Side-chain replacements in a minibinder against a RusA family endodeoxyribonuclease

The surface covered by the binder centred on an alanine-rich helix of the target, a RusA family crossover junction endodeoxyribonuclease from the Terrabacteria group. Small nonpolar side chains lined this face, with charged residues along its margins. The 65-residue starting design met it mainly through its first strand and its helix.

Target sequence: MSRLAFTVNGIPGAQGSKRHLGNGVLLESSKKVKPWRSDVKAAAEAALIASDTWDHCNPSAVDVTVTFLFQRPKSHYRTGARADQLRDDAPYYVTSRAAGDLDKLLRSSLDALTAAGVIADDSLVVTIIANKRYTRRNERPGALFDLITVRNLDRLEVSERREHGMPPVYRGQAVS

Starting binder sequence: MVSITVSDKKRGKNYEEKVEKINKVLVRFLLGTDDEDVDLSGYNFKSESVDGKTTIYAWPKDEPQ

All complex structures, and the binding effects inferred by scoring their interfaces, were computed rather than measured. Each variant was made from the best design up to that point, called the baseline, and compared with it.

The first variant changed binder Ile22 to Gln and Val25 to Asn, both in the helix. Ile22 had rested against target Ala46 and Ile49, and Val25 against target Ala42 and Glu45. Predicted affinity decreased sharply, and the binder could not be placed reliably. Polar amides probably suited this largely nonpolar face poorly, although the two effects were not separated.

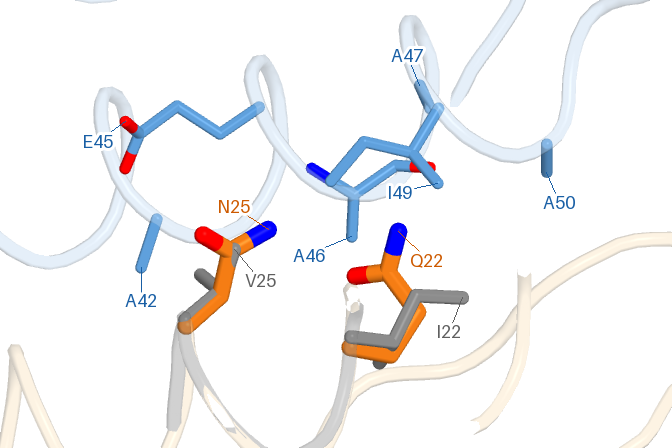
Ile22 to Gln and Val25 to Asn, laid onto the baseline pose, with old side chains in gray, new ones in orange, and target residues including Ala42, Glu45, Ala46 and Ile49 in blue. Only one of the repeated predictions is pictured each time, with dashes for its possible hydrogen bonds; the text goes by what most predictions agree on, which may be fewer bonds.

Further along the binder helix, Leu30 to Tyr replaced a residue that only grazed target Leu27 and Lys34. This variant was predicted to bind more weakly. Its position on the target was uncertain, and the faint original contacts did not explain the loss.

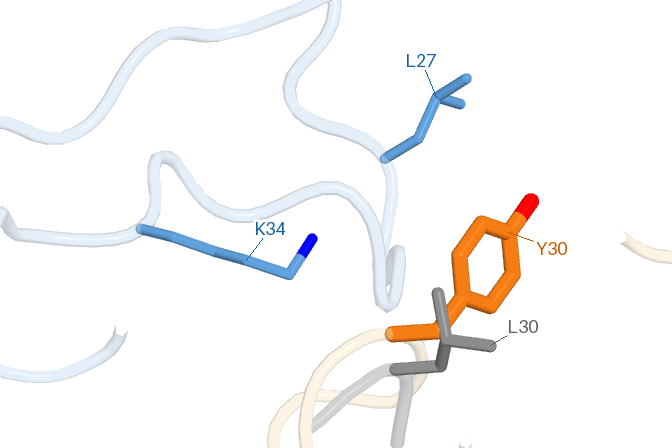
Leu30 to Tyr, with target Leu27 and Lys34.

Binder Ile22 to Val shortened the side chain lying against target Ala46 and Ile49. The replacement was predicted to be very harmful, and no dependable binding arrangement emerged. Valine is also nonpolar and branched but has one carbon fewer, which suggested that this position needed reach as well as hydrophobicity.

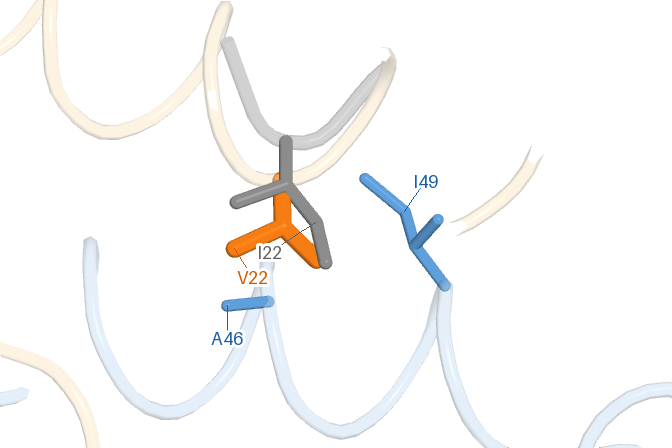
Ile22 to Val, with target Ala46 and Ile49.

In the binder's first strand, Ser3 to Glu altered a residue with no consistent target contact. Predicted affinity was essentially unchanged, and the baseline was retained. The binder shifted, and Glu3 formed a salt bridge with target Arg140. Exposed charges are already well solvated by water, so pairing them may have offered little net gain.

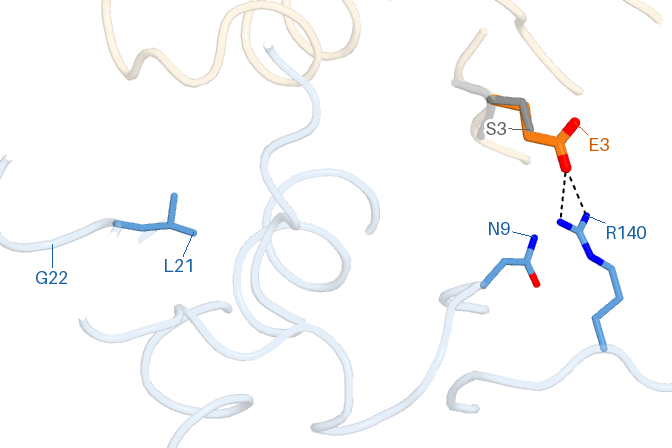
Ser3 to Glu, with target Asn9, Leu21, Gly22 and Arg140.

Binder Ile4 to Met was combined with Lys18 to His. From the first strand, Ile4 had touched target Ala43 and Ala46. From the helix, Lys18 had lain against target Ile49, hydrogen-bonded to the backbone of Ala50 and formed a salt bridge with Asp52. The variant was far inferior by the score and lacked a credible placement. Histidine, shorter and mostly uncharged, probably could not take over the lysine's role, but the flexible methionine may also have contributed.

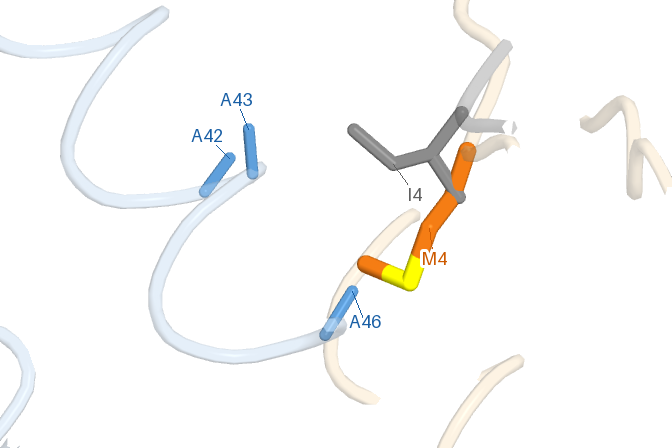
Ile4 to Met, laid onto the baseline pose, with target Ala42, Ala43 and Ala46.

At the end of the binder helix, Leu31 to Tyr changed a residue in marginal contact with target Lys34. Predicted affinity was much lower, and the complex was poorly defined. So slight a contact could not account for this, though the larger ring might have disturbed the binder's own packing.

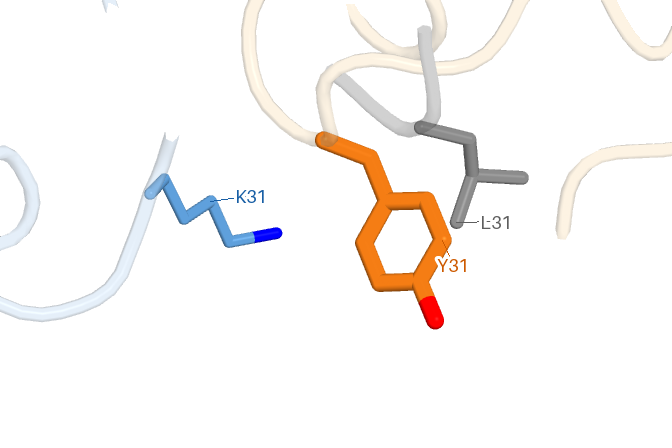
Leu31 to Tyr, with target Lys31.

Binder Lys18 to Ser changed only the residue that engaged target Ile49, Ala50 and Asp52. The variant was predicted to bind far more weakly and could not be positioned with confidence. Serine has neither a long aliphatic stem nor a positive tip, and both were probably useful at this end of the target helix.

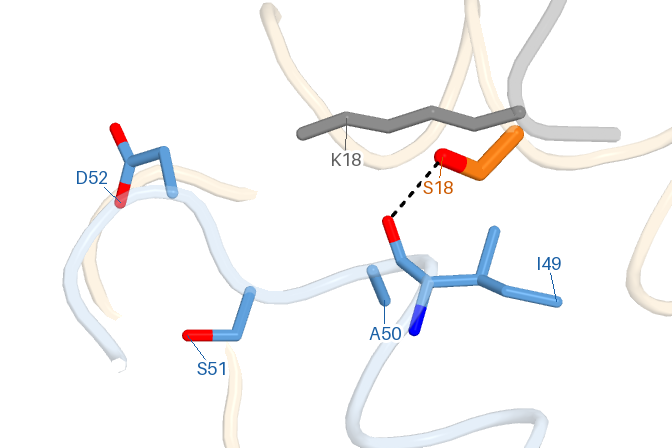
Lys18 to Ser, with target Ile49, Ala50, Ser51 and Asp52.

Two binder loop replacements came together in Met1 to Tyr and Asp34 to Glu. Met1 had brushed target Leu27, while Asp34 had formed a salt bridge with target Lys41. Predicted affinity decreased. Tyr1 found no lasting partner and Glu34 kept the salt bridge, so the contacts offered no clear cause, and neither replacement could be blamed alone.

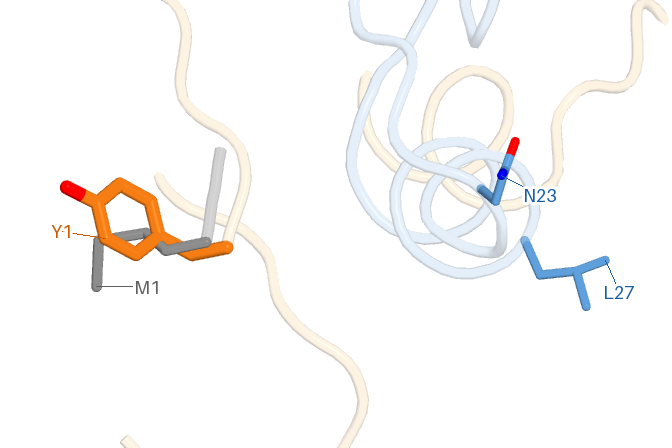
Met1 to Tyr, with target Asn23 and Leu27.

Within the binder's first strand, Ile4 to Val was paired with Ser7 to Glu. Ile4 had covered target Ala43 and Ala46, whereas Ser7 had no regular contact. The pair was predicted to be helpful, and this variant became the baseline. The binder moved, leaving Val4 against Ala46 and Glu7 without a stable partner. The smaller valine may have let the strand settle differently, but its share of the gain was not isolated.

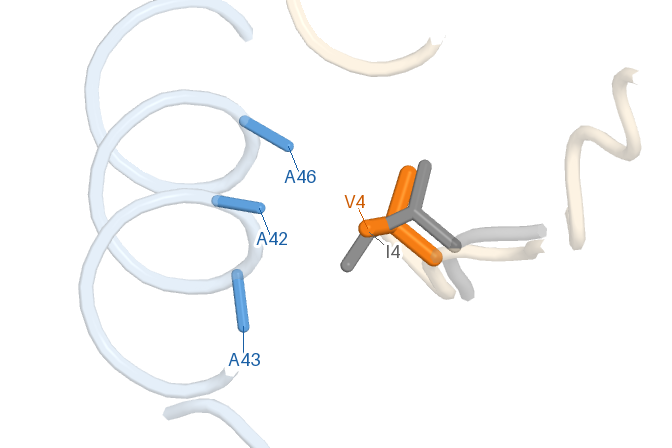
Ile4 to Val, with target Ala42, Ala43 and Ala46.

Just past the binder helix, Gly32 to Ala added a methyl group to a loop residue that skimmed target Lys34. The result was inferior by the score. In a shifted pose, Ala32 made only glancing contact with target Lys32 and Lys34. Glycine allows backbone angles that alanine disfavors, and the turn may have relied on them.

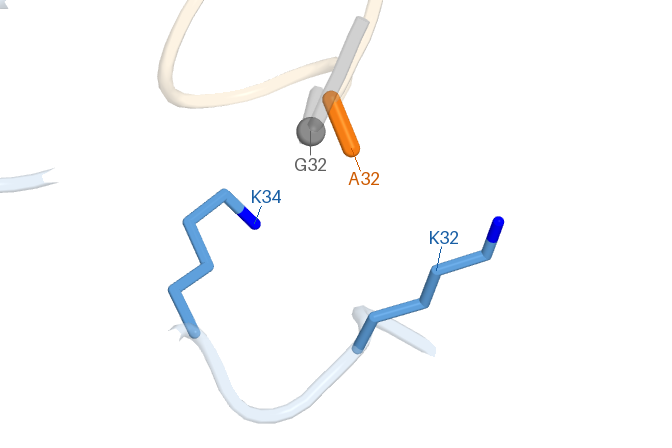
Gly32 to Ala, with target Lys32 and Lys34.

In the same binder loop, Asp34 to Thr replaced the salt-bridge partner of target Lys41. Predicted affinity decreased steeply, and no trustworthy pose was obtained. Loss of the negative charge was the likely reason, consistent with the earlier Glu34 variant having kept both the bridge and a defined pose.

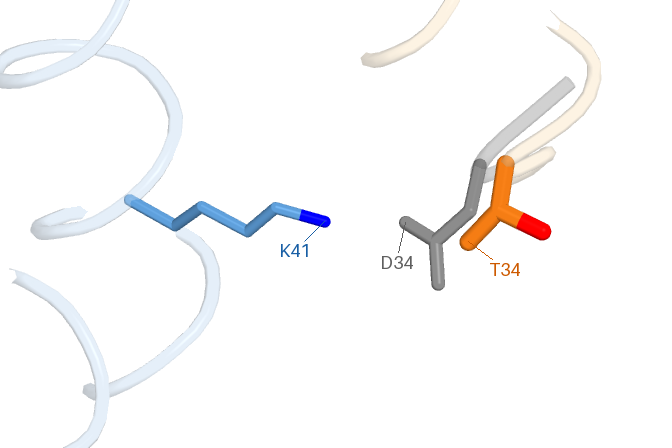
Asp34 to Thr, with target Lys41.

Binder Asp8 to Leu changed a loop residue just beyond the first strand that had no persistent target contact. This variant was predicted to bind much more tightly and was adopted as the baseline. Leu8 lay against target Ala50. Exchanging a carboxylate for a nonpolar side chain probably extended the hydrophobic interface over the end of the target helix.

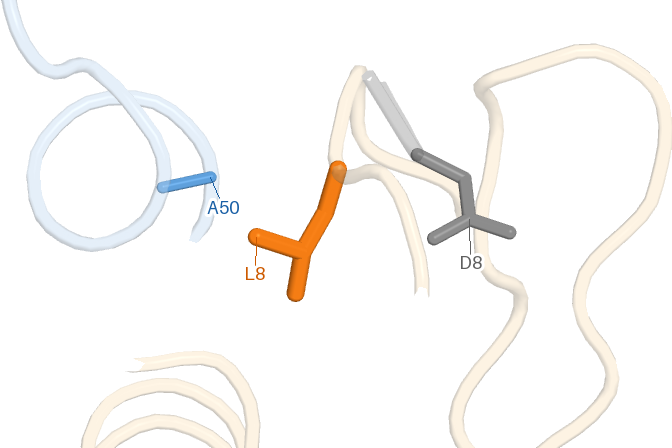
Asp8 to Leu, with target Ala50.

In the binder helix, Phe29 to Gln replaced a ring that had leaned on target Lys34, Ser38 and Ala42. Predicted affinity increased, and the replacement was carried forward. Gln29 stayed against Ala42 and hydrogen-bonded to target Asp39. The pose also shifted: binder Ser3 gained a hydrogen bond to target Asn9, binder Val4 reached target Ala43, and binder Thr5 formed a backbone-to-backbone hydrogen bond with target Thr7. The amide apparently suited this polar margin and may have allowed the binder and target strands to pair.

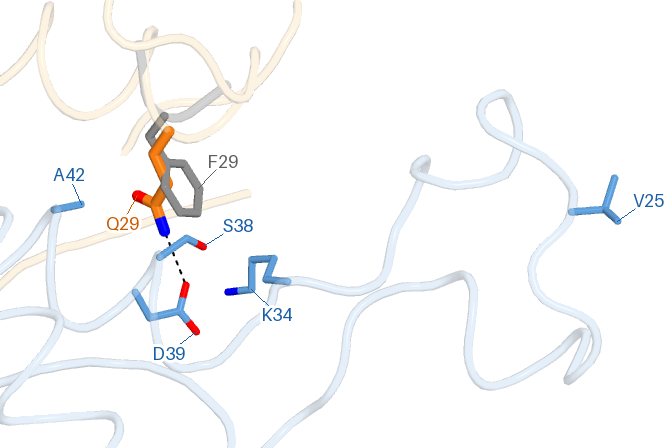
Phe29 to Gln, with target Val25, Lys34, Ser38, Asp39 and Ala42.

Binder Val2 to Gln accompanied Val25 to Ser. Val2, in the first strand, had no settled contact, while Val25 had sat against target Ala42 and Glu45. The combination was predicted to be harmful. Gln2 scarcely reached target Asp39, and Ser25 hydrogen-bonded to Glu45. That bond may not have repaid the lost nonpolar packing, although an effect of Gln2 could not be excluded.

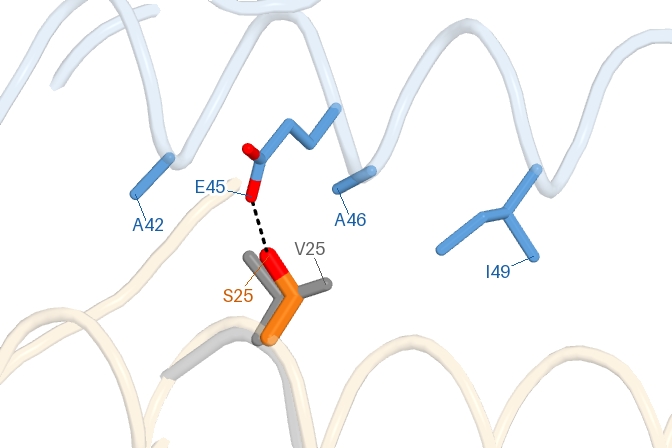
Val25 to Ser, with target Ala42, Glu45, Ala46 and Ile49.

Another variant joined binder Ile22 to Gln with Gln29 to Ile. Ile22 had contacted target Ala46 and Ile49, and Gln29 had engaged target Asp39 and Ala42. Predicted affinity was far lower, with no convincing placement. Isoleucine could not supply the hydrogen bond to Asp39, and glutamine brought polarity to a nonpolar patch. Either could have mattered, though every variant lacking Ile22 had fared very poorly.

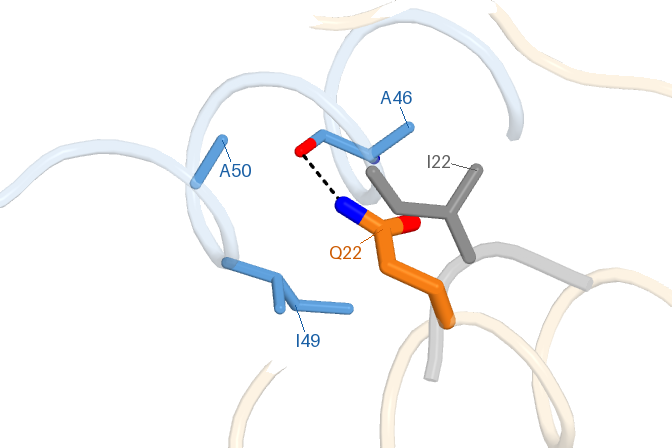
Ile22 to Gln, with target Ala46, Ile49 and Ala50.

Binder Lys18 to Arg was tested with Gln29 to Asn. Lys18 had contacted target Ile49, Ala50 and Asp52, and Gln29 had met target Asp39 and Ala42. Together they were predicted to be harmless, and the baseline stood. Arg18 reproduced the lysine's interactions. Asn29 kept the glutamine's partners, packed against and hydrogen-bonded to target Lys34, and also bonded to the backbone of target Ser38. Conserving the charge and the amide seemed sufficient, and the added contacts brought no evident net benefit.

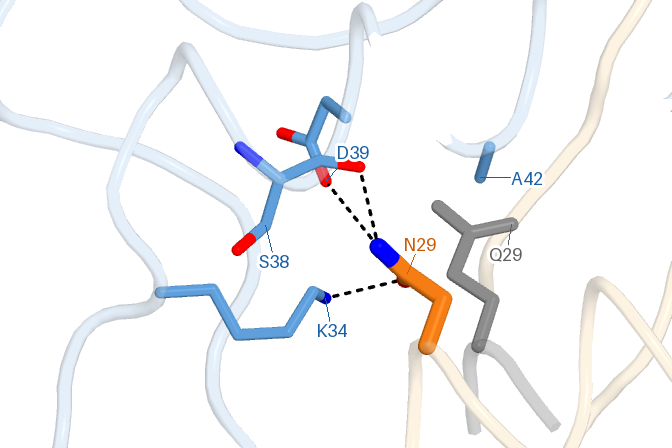
Gln29 to Asn, with target Lys34, Ser38, Asp39 and Ala42.

Binder Arg11 to Gly removed a loop side chain with no sustained target contact. The variant was equivalent by the score and was not adopted. Gly11 also had no regular partner, suggesting that this position contributed little to the interface.

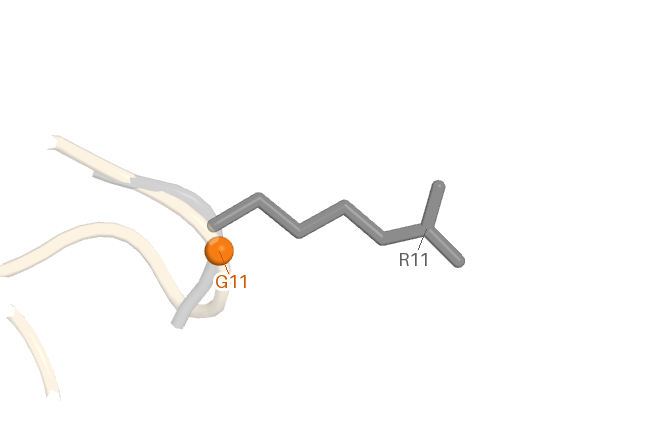
Arg11 to Gly, with no target residue near enough to be drawn.

The best design overall carried Ile4 to Val, Ser7 to Glu, Asp8 to Leu and Phe29 to Gln. It was far superior to the starting design by the score, and its interface was predicted with confidence. In this complex, binder Glu7 formed a salt bridge with target Arg3 and touched target Ala5, while binder Tyr57, in the third strand, lay against target Arg140 and hydrogen-bonded to it.

Final binder sequence: MVSVTVELKKRGKNYEEKVEKINKVLVRQLLGTDDEDVDLSGYNFKSESVDGKTTIYAWPKDEPQ

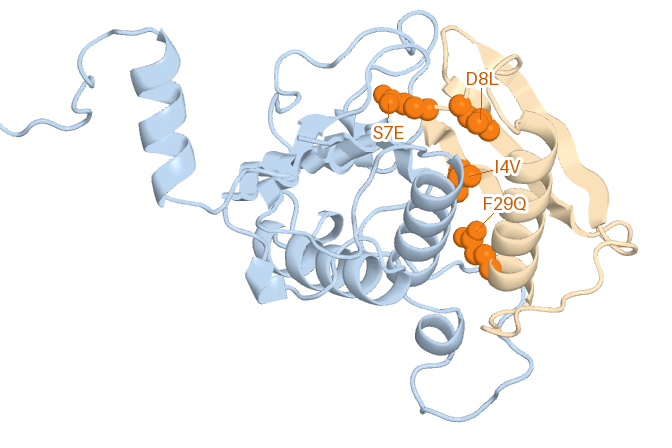
The whole final complex, with the target in pale blue, the binder in pale orange and the side chains that differ from the start as orange spheres.

Overall, the predictions favored a binder that covered target Ala42, Ala43, Ala46, Ala47, Ile49 and Ala50 with aliphatic side chains, here Val4, Val6, Leu8, Ile22 and Val25. Around that patch, they favored a long, positively charged residue at binder position 18 for target Asp52, an amide at 29 for target Asp39 and an aspartate at 34 for target Lys41, with the first strand paired beside target Thr7. They argued against shortening binder Ile22, removing the charge at 18 or 34, placing tyrosine at 30 or 31, and putting alanine in place of Gly32. Polar side chains at binder positions 22 and 25 also appeared unfavorable, although that evidence came only from paired replacements.